# Nanobody mutations against a tetracyclin repressor-like protein

The target was a tetracyclin repressor-like C-terminal domain-containing protein from unclassified Acidobacteriota.

Target sequence: MTAGALVQRFGSKRELVRAQARYAAATGDIGFGAPRTARLSSPLRALRAVTAVHAKLAESPCAALRNLAYLQNDLADPVLRRHLLRLGRAARARYEQLLADAVLSGELRADTDVRALARMIEVTLGGSYLAWTLYREGPAATHLRKDLDATLRPYLRRGVERAGS

Starting nanobody, numbered sequentially along the chain: QVQLQESGGGLVQAGGSLRLSCAASGTILSIISAGWYRQAPGKERELVAGIFSDGSTNYADSVKSRFTISRDNAKNTVYLQMNSLKPEDTAVYYCAAVIESRGVRLYWGQGTQVTVSS

Modelled complex:
Amino acid sequence: MTAGALVQRFGSKRELVRAQARYAAATGDIGFGAPRTARLSSPLRALRAVTAVHAKLAESPCAALRNLAYLQNDLADPVLRRHLLRLGRAARARYEQLLADAVLSGELRADTDVRALARMIEVTLGGSYLAWTLYREGPAATHLRKDLDATLRPYLRRGVERAGS
Amino acid sequence: QVQLQESGGGLVQAGGSLRLSCAASGTILSIISAGWYRQAPGKERELVAGIFSDGSTNYADSVKSRFTISRDNAKNTVYLQMNSLKPEDTAVYYCAAVIESRGVRLYWGQGTQVTVSS
Repeated sequence: MTAGALVQRFGSKRELVRAQARYAAATGDIGFGAPRTARLSSPLRALRAVTAVHAKLAESPCAALRNLAYLQNDLADPVLRRHLLRLGRAARARYEQLLADAVLSGELRADTDVRALARMIEVTLGGSYLAWTLYREGPAATHLRKDLDATLRPYLRRGVERAGS
Repeated sequence: QVQLQESGGGLVQAGGSLRLSCAASGTILSIISAGWYRQAPGKERELVAGIFSDGSTNYADSVKSRFTISRDNAKNTVYLQMNSLKPEDTAVYYCAAVIESRGVRLYWGQGTQVTVSS
């Protein structure tokens, strides 16, 4: 679907940007809203930092529920879903790159299936966001970070975790 | 379709040097990041060196100051210069690279044997 066809269908570029923002909020897309120099010397620290910054943009559980309801409608529209699919693939590729770099840096095990792990992180962040709207225990950032760390833990190379933690 | 090919391994006496090369081949590709791993018999595969998209590098403590990772983007090739080799460096050396072609993926080479005799 071309950009011109998307604009004609939705009537304005602003509607597309709103759908993108709702998708990013629900999925933890690490490219949305990240500083241009967000990469740190550690690929895993970079992943954690972007996730934490993104999660701090969550306003309230009620606002998050409204975003999820709109996202459901966005995904039911075949034209908008195709646009969001392209964005989702790009976001997953960014996760894959950071995880692959973490293998190369020695932070993750050499036998890590980075494609599978990237998919699980995407699913985990989306699920964590939804679960937070139900349980509402503390800030969204705490939930998302805790769930991200739990998903990463089996893949950490031995001795990478901080000593004295 | 994308393949990594290591070369430059072999037998060398302790104190000697070797230069490993890892060439990426395939239809239109870019190396984003790359690294070298090694595996000695009966041991786990371990990181040797990595080079990242911003040009930064890292090294295992056991090879710091002796090994240097570099790359030539025009040739889609990654290098490991290994100086002051020790018998403990004996292993199969594997190239790994994060490559964008029809997507971003991690690829592994087949490995090249390095043997350092005392």

Every structure and binding outcome described here was predicted by computation, and none was measured.

## CDR2 and CDR3 side chains

Step 1 made the binder mutations S53N in CDR2 and L106F in CDR3, and was favored by the calculation. L106 had rested on target V103 and L104, whereas F106 also reached A100 and V114. S53 had grazed target Q97, and N53 found no lasting partner. Fuller coverage of the hydrophobic patch was the likelier explanation, although neither mutation was tested alone. Both entered the baseline.

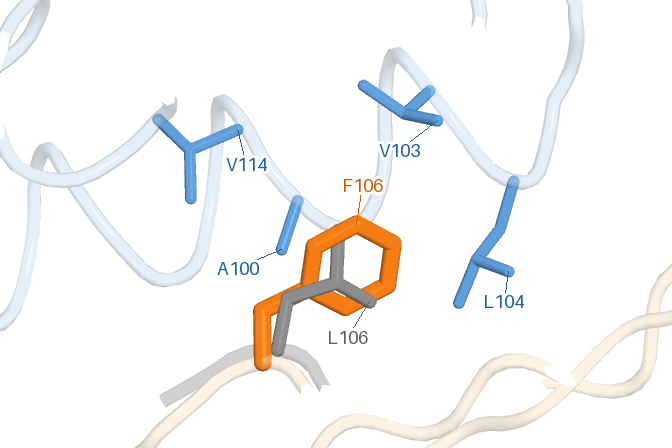
L106F with the old side chain in gray, the new one in orange, and target A100, V103, L104 and V114 in blue. Here and below, any dashes link polar atoms that lie close in one sampled model; the text follows the consensus of the predictions, so the two can differ.

Step 2, F52Y in CDR2 with F106W, was predicted to destabilize the complex greatly. F52 had lain against target D101, L104 and S105, next to the patch under F106. The variant could not be placed reliably, perhaps because one site lacked room for a larger aromatic group. The baseline kept both phenylalanines.

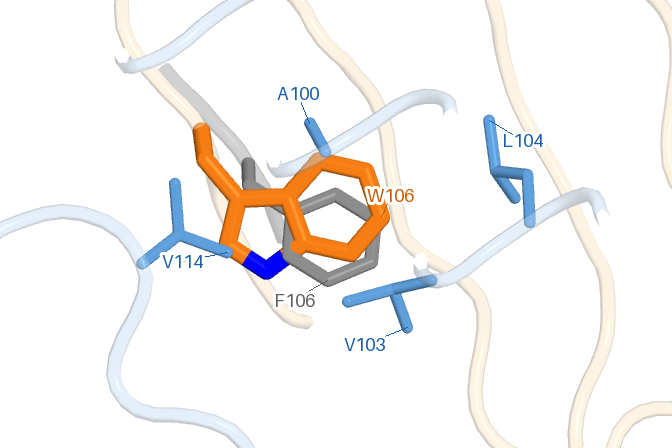
F106W beside target A100, V103, L104 and V114.

## CDR3 and its neighboring loops

Step 3 combined A34P in CDR1 with R105L in CDR3 and was strongly disfavored. A34 had only brushed target L104, while R105 had sat against the like-charged target R115. No dependable pose emerged. Proline may have distorted the binder backbone, masking any benefit of removing the charge, and neither mutation was kept.

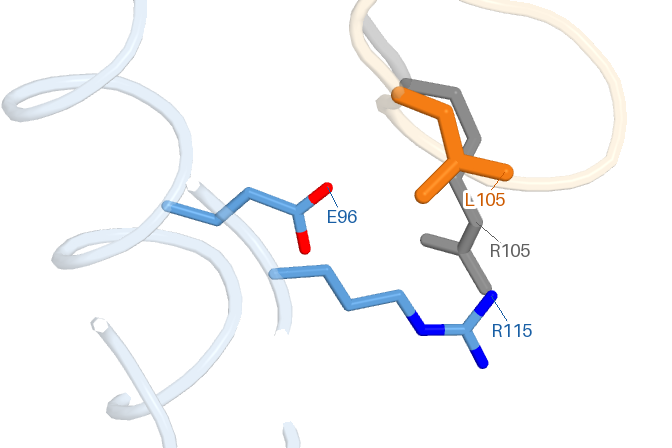
R105L overlaid on the earlier design's pose, with target E96 and R115.

Step 4 introduced N53Y in CDR2 and E100F in CDR3, and the variant was predicted to bind much more tightly. Neither old residue had held a steady contact. Y53 now lay against target T27, G28, P35 and A38, and F100 against target Q20, A21, A24 and I30. CDR1 joined in: binder I28 met target V17 and R18, and binder S30 hydrogen-bonded to the backbone of target A21.

The two rings plausibly suited a surface rich in small and nonpolar residues, which leave room for a broad side chain to settle. Their separate shares were unknown. This design became the baseline.

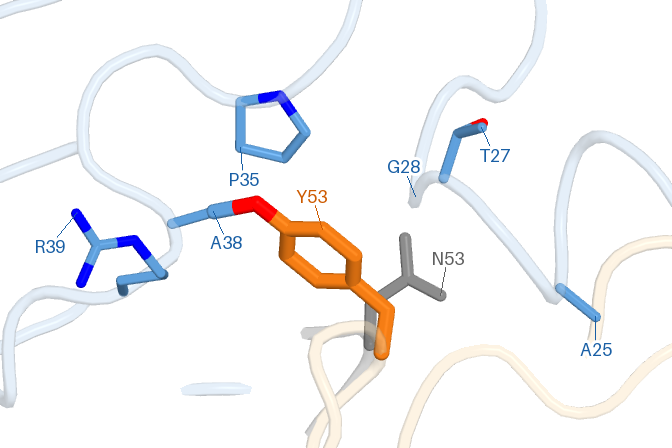
N53Y, with the old binder laid onto the new pose, near target T27, G28, P35 and A38.

## Around CDR1

Step 5 paired S30I in CDR1 with F52N, which the calculation heavily disfavored. Isoleucine lacked the hydroxyl that S30 could offer the backbone of target A21, and asparagine could not supply an aromatic face to target L104. Either loss might explain why no convincing pose formed. The baseline stood.

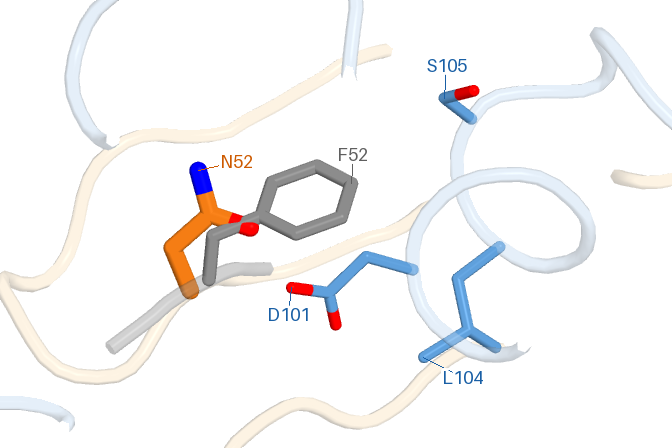
F52N superimposed on the earlier design's pose, with target D101, L104 and S105.

In step 6, G35T in CDR1 and F100I were predicted to weaken binding sharply and were dropped. G35 had lightly touched target L104, and F100 had covered the target helix around A21. The variant's placement was uncertain, so crowding by threonine and poorer coverage by branched isoleucine remained only possible causes.

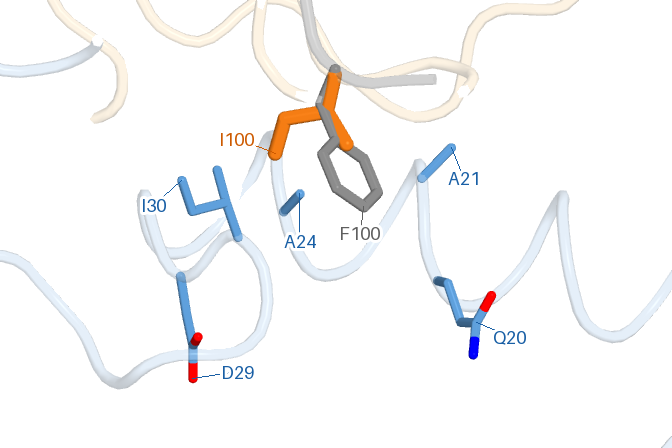
F100I laid onto the earlier design's pose, near target Q20, A21, A24 and I30.

Step 7, S33D in CDR1 with Y53S, was strongly disfavored and set aside. S33 had hydrogen-bonded to target D101, so aspartate would probably have brought two negative charges together. Serine also removed the ring that had reached target P35 and A38. There was no trustworthy pose in which to check either effect.

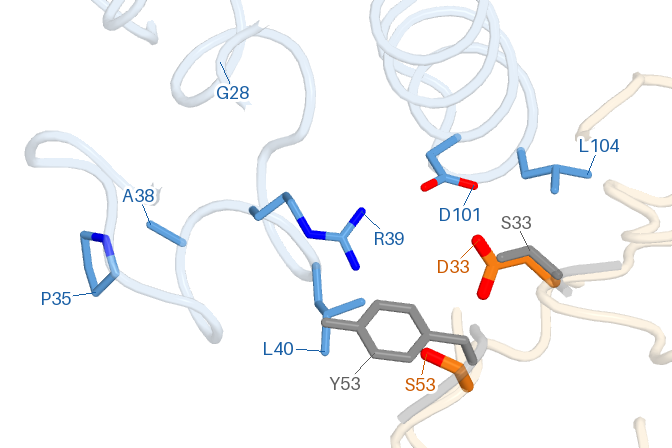
Y53S and S33D with target G28, P35, A38, D101 and L104.

Step 8 made L29N in CDR1 and G50L in CDR2, giving a design predicted to bind more weakly. L29 had skimmed target A21, and N29 held no steady contact. L50 pressed on target L104 and S105, where glycine had only grazed L104, but the binder sat differently. The added bulk may have displaced it, and the baseline was retained.

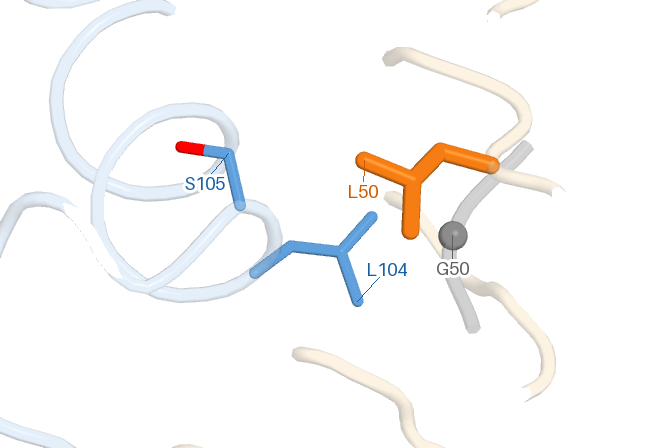
G50L next to target L104 and S105.

## Binder positions 100 and 53

Step 9 joined N58S in CDR2 to F100Y and was predicted to destabilize the complex substantially. The hydrogen bond from N58 to the backbone of target S105 gave way to glancing contacts, probably because serine was too short. Y100 kept the same partners as F100, but binder I32 lost touch with target I30. The lost bond was a plausible cause, though a cost from the tyrosine hydroxyl could not be excluded. Neither mutation was carried forward.

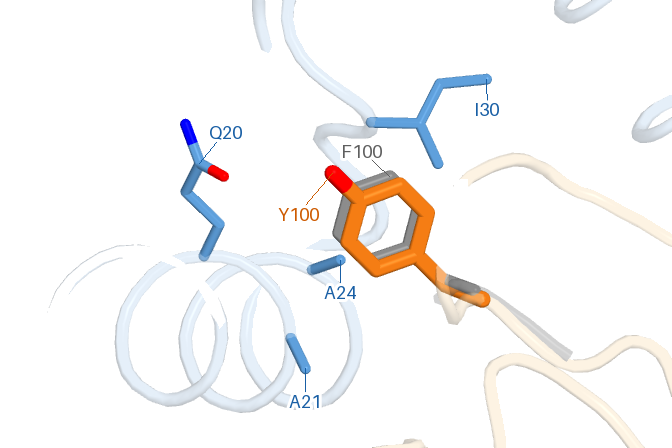
F100Y among target Q20, A21, A24 and I30.

With I28L in CDR1 and F100L, step 10 was predicted to bind far more weakly and was discarded. I28 had leaned on target V17 and R18, just along the helix from the F100 site. Both replacements stayed hydrophobic, yet no reliable pose resulted, suggesting that shape mattered at one or both positions.

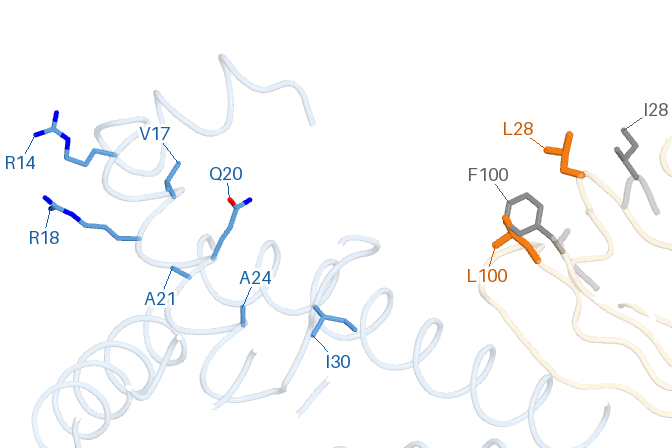
F100L and I28L with target V17, R18, Q20, A21, A24 and I30.

Step 11 tested Y53D with V104P in CDR3, and the calculation disfavored it. D53 kept only a faint contact with target P35. P104 met target A93 and Q97, where valine had met I30 and A93, and binder I32 also gained target Q97. Meanwhile binder I28 left target V17 and R18, and binder S30 lost its hydrogen bond. The new contacts apparently did not repay those losses, and the baseline stayed.

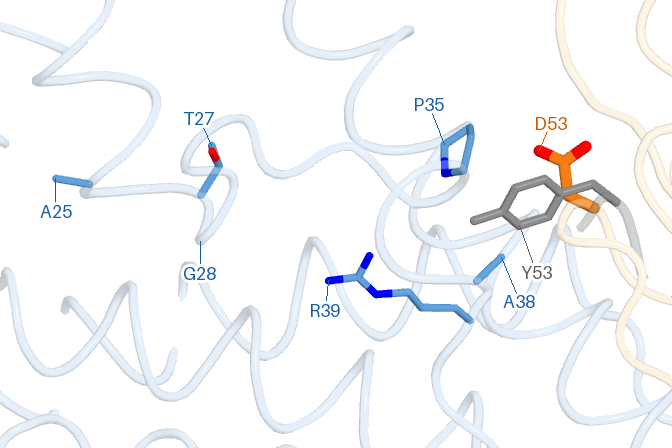
Y53D near target T27, G28, P35 and A38.

## Residues facing the target helix around D101

Step 12, F52P with Y53R, was predicted to be severely destabilizing. It removed adjacent rings that had covered the target's D101–S105 stretch and its surface around P35. Proline could also have bent CDR2, but the binder's position was too uncertain to tell. The pair was not kept.

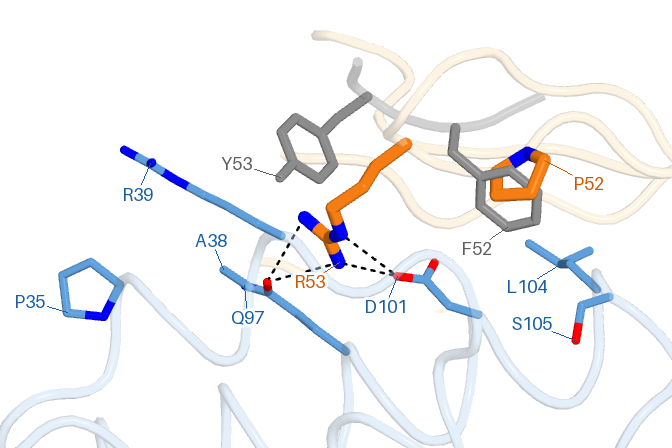
Y53R and F52P with target P35, A38, R39, D101, L104 and S105.

Step 13 brought I31Y in CDR1 together with V98I in CDR3 and was strongly disfavored. I31 had scarcely reached target A25, and V98 had rested on target A100. Both replacements added bulk that may not have fitted, although no credible pose showed a cause. The baseline was unchanged.

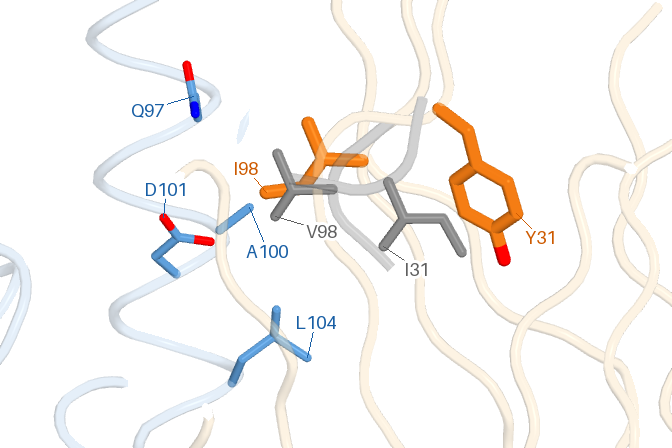
V98I and I31Y with target Q97, A100, D101 and L104.

In step 14, F52Y and N58P gave much weaker predicted binding and were rejected. Proline lacked the amide with which N58 could bond to the backbone of target S105, and the variant found no settled pose. F52Y had now appeared in two disfavored pairs, which cast suspicion on its hydroxyl without isolating it.

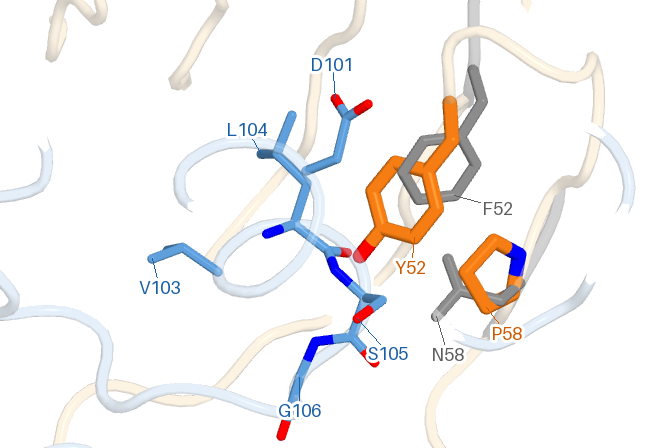
F52Y and N58P overlaid on the earlier design's pose, with target D101, L104, S105 and G106.

Step 15 combined I31V with F106Y, and the calculation disfavored it by a wide margin. I31 had been marginal at target A25, whereas F106 had covered target A100, V103, L104 and V114. A hydroxyl might be costly to bury on that nonpolar patch, but no dependable pose confirmed this. Both mutations were dropped.

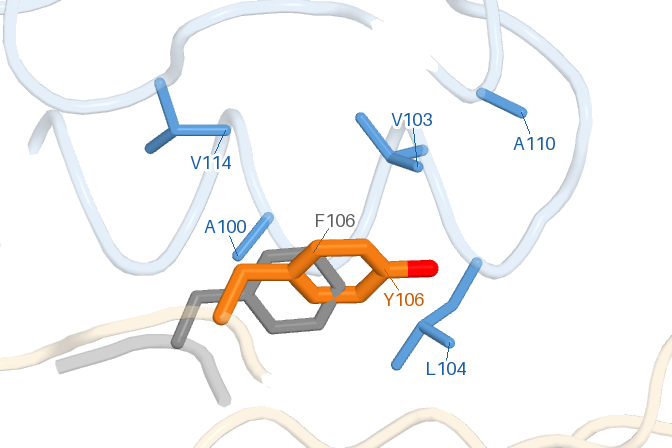
F106Y beside target A100, V103, L104, A110 and V114.

## The CDR2 tip and the CDR1 base

Step 16, Y53S with R105Q, was predicted to bind much more weakly. Q105 ended the like-charge pairing with target R115 but made no stable contact, and S53 merely brushed target L40 in place of the tyrosine's broad packing. Binder I28 lost target V17 and R18, and binder S30 lost its bond to target A21. Any electrostatic relief seemed outweighed, so the baseline held.

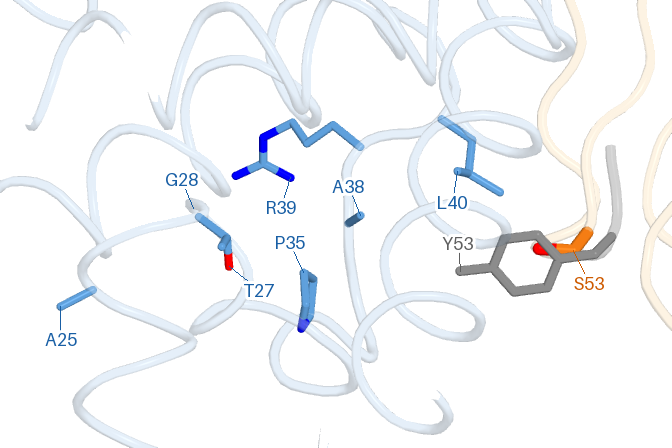
Y53S with target T27, G28, P35, A38 and L40.

Step 17 paired Y53S with V104A and was predicted to destabilize the complex greatly. S53 again only grazed target L40, while A104 traded valine's packing on target I30 and A93 for slight contact with E96 and Q97. The same CDR1 contacts vanished as in steps 11 and 16, suggesting that Y53 helped hold that loop against the target. The variant was not adopted.

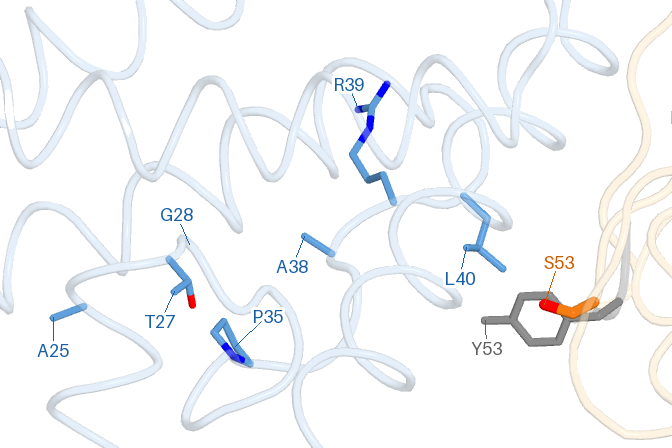
Y53S near target A25, G28, P35, A38 and L40.

Step 18 made S33V and G35S in CDR1, a pair strongly disfavored by the calculation. Valine had no hydroxyl to offer target D101, and serine added a side chain where glycine had approached target L104. With no reliable pose, neither explanation could be confirmed, and the baseline remained.

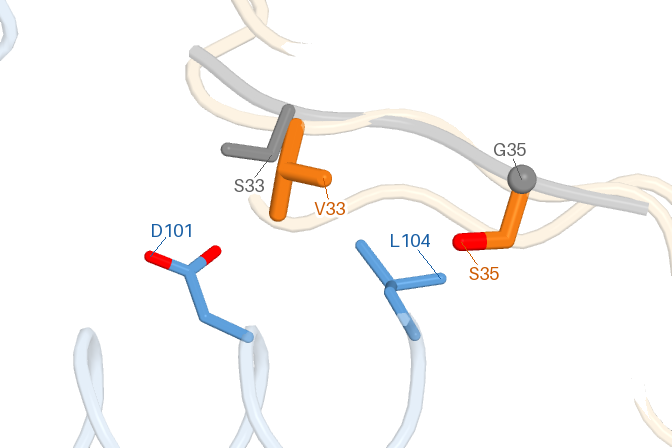
S33V and G35S laid onto the earlier design's pose, with target D101 and L104.

## The whole interface

The best design came from step 4. It differed from the start by S53Y, E100F and L106F and was predicted to bind much more tightly.

Final sequence: QVQLQESGGGLVQAGGSLRLSCAASGTILSIISAGWYRQAPGKERELVAGIFYDGSTNYADSVKSRFTISRDNAKNTVYLQMNSLKPEDTAVYYCAAVIFSRGVRFYWGQGTQVTVSS

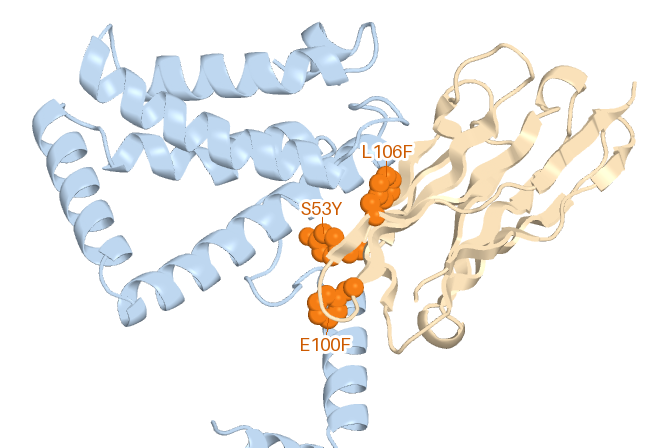
The final complex, with the target in pale blue, the binder in pale orange and the side chains that differ from the start as orange spheres.

The predictions favored a binder that covered two target regions. Around the target's A100–S105 stretch, they favored phenylalanine at binder positions 52 and 106, with S33 and N58 supplying hydrogen bonds to target D101 and the S105 backbone. Binder V98 and framework residues Y37, R45, L47 and W108 filled out this side. Across the target's V17–A38 region, they favored tyrosine at binder position 53 and phenylalanine at 100, supported by nonpolar binder I28, I32 and V104 and by hydrogen bonds from binder S30 and R71 to the target backbone.

The calculation disfavored designs that replaced any of the four rings at positions 52, 53, 100 and 106, even where another aromatic was tried. It also disfavored those that gave up the hydrogen-bonding residues at 30, 33 or 58, enlarged binder G35 or G50, or introduced proline. Removing the charge of binder R105 rescued neither pair in which it was tried. Because every step changed two residues, these preferences were better supported as a pattern than at any single position.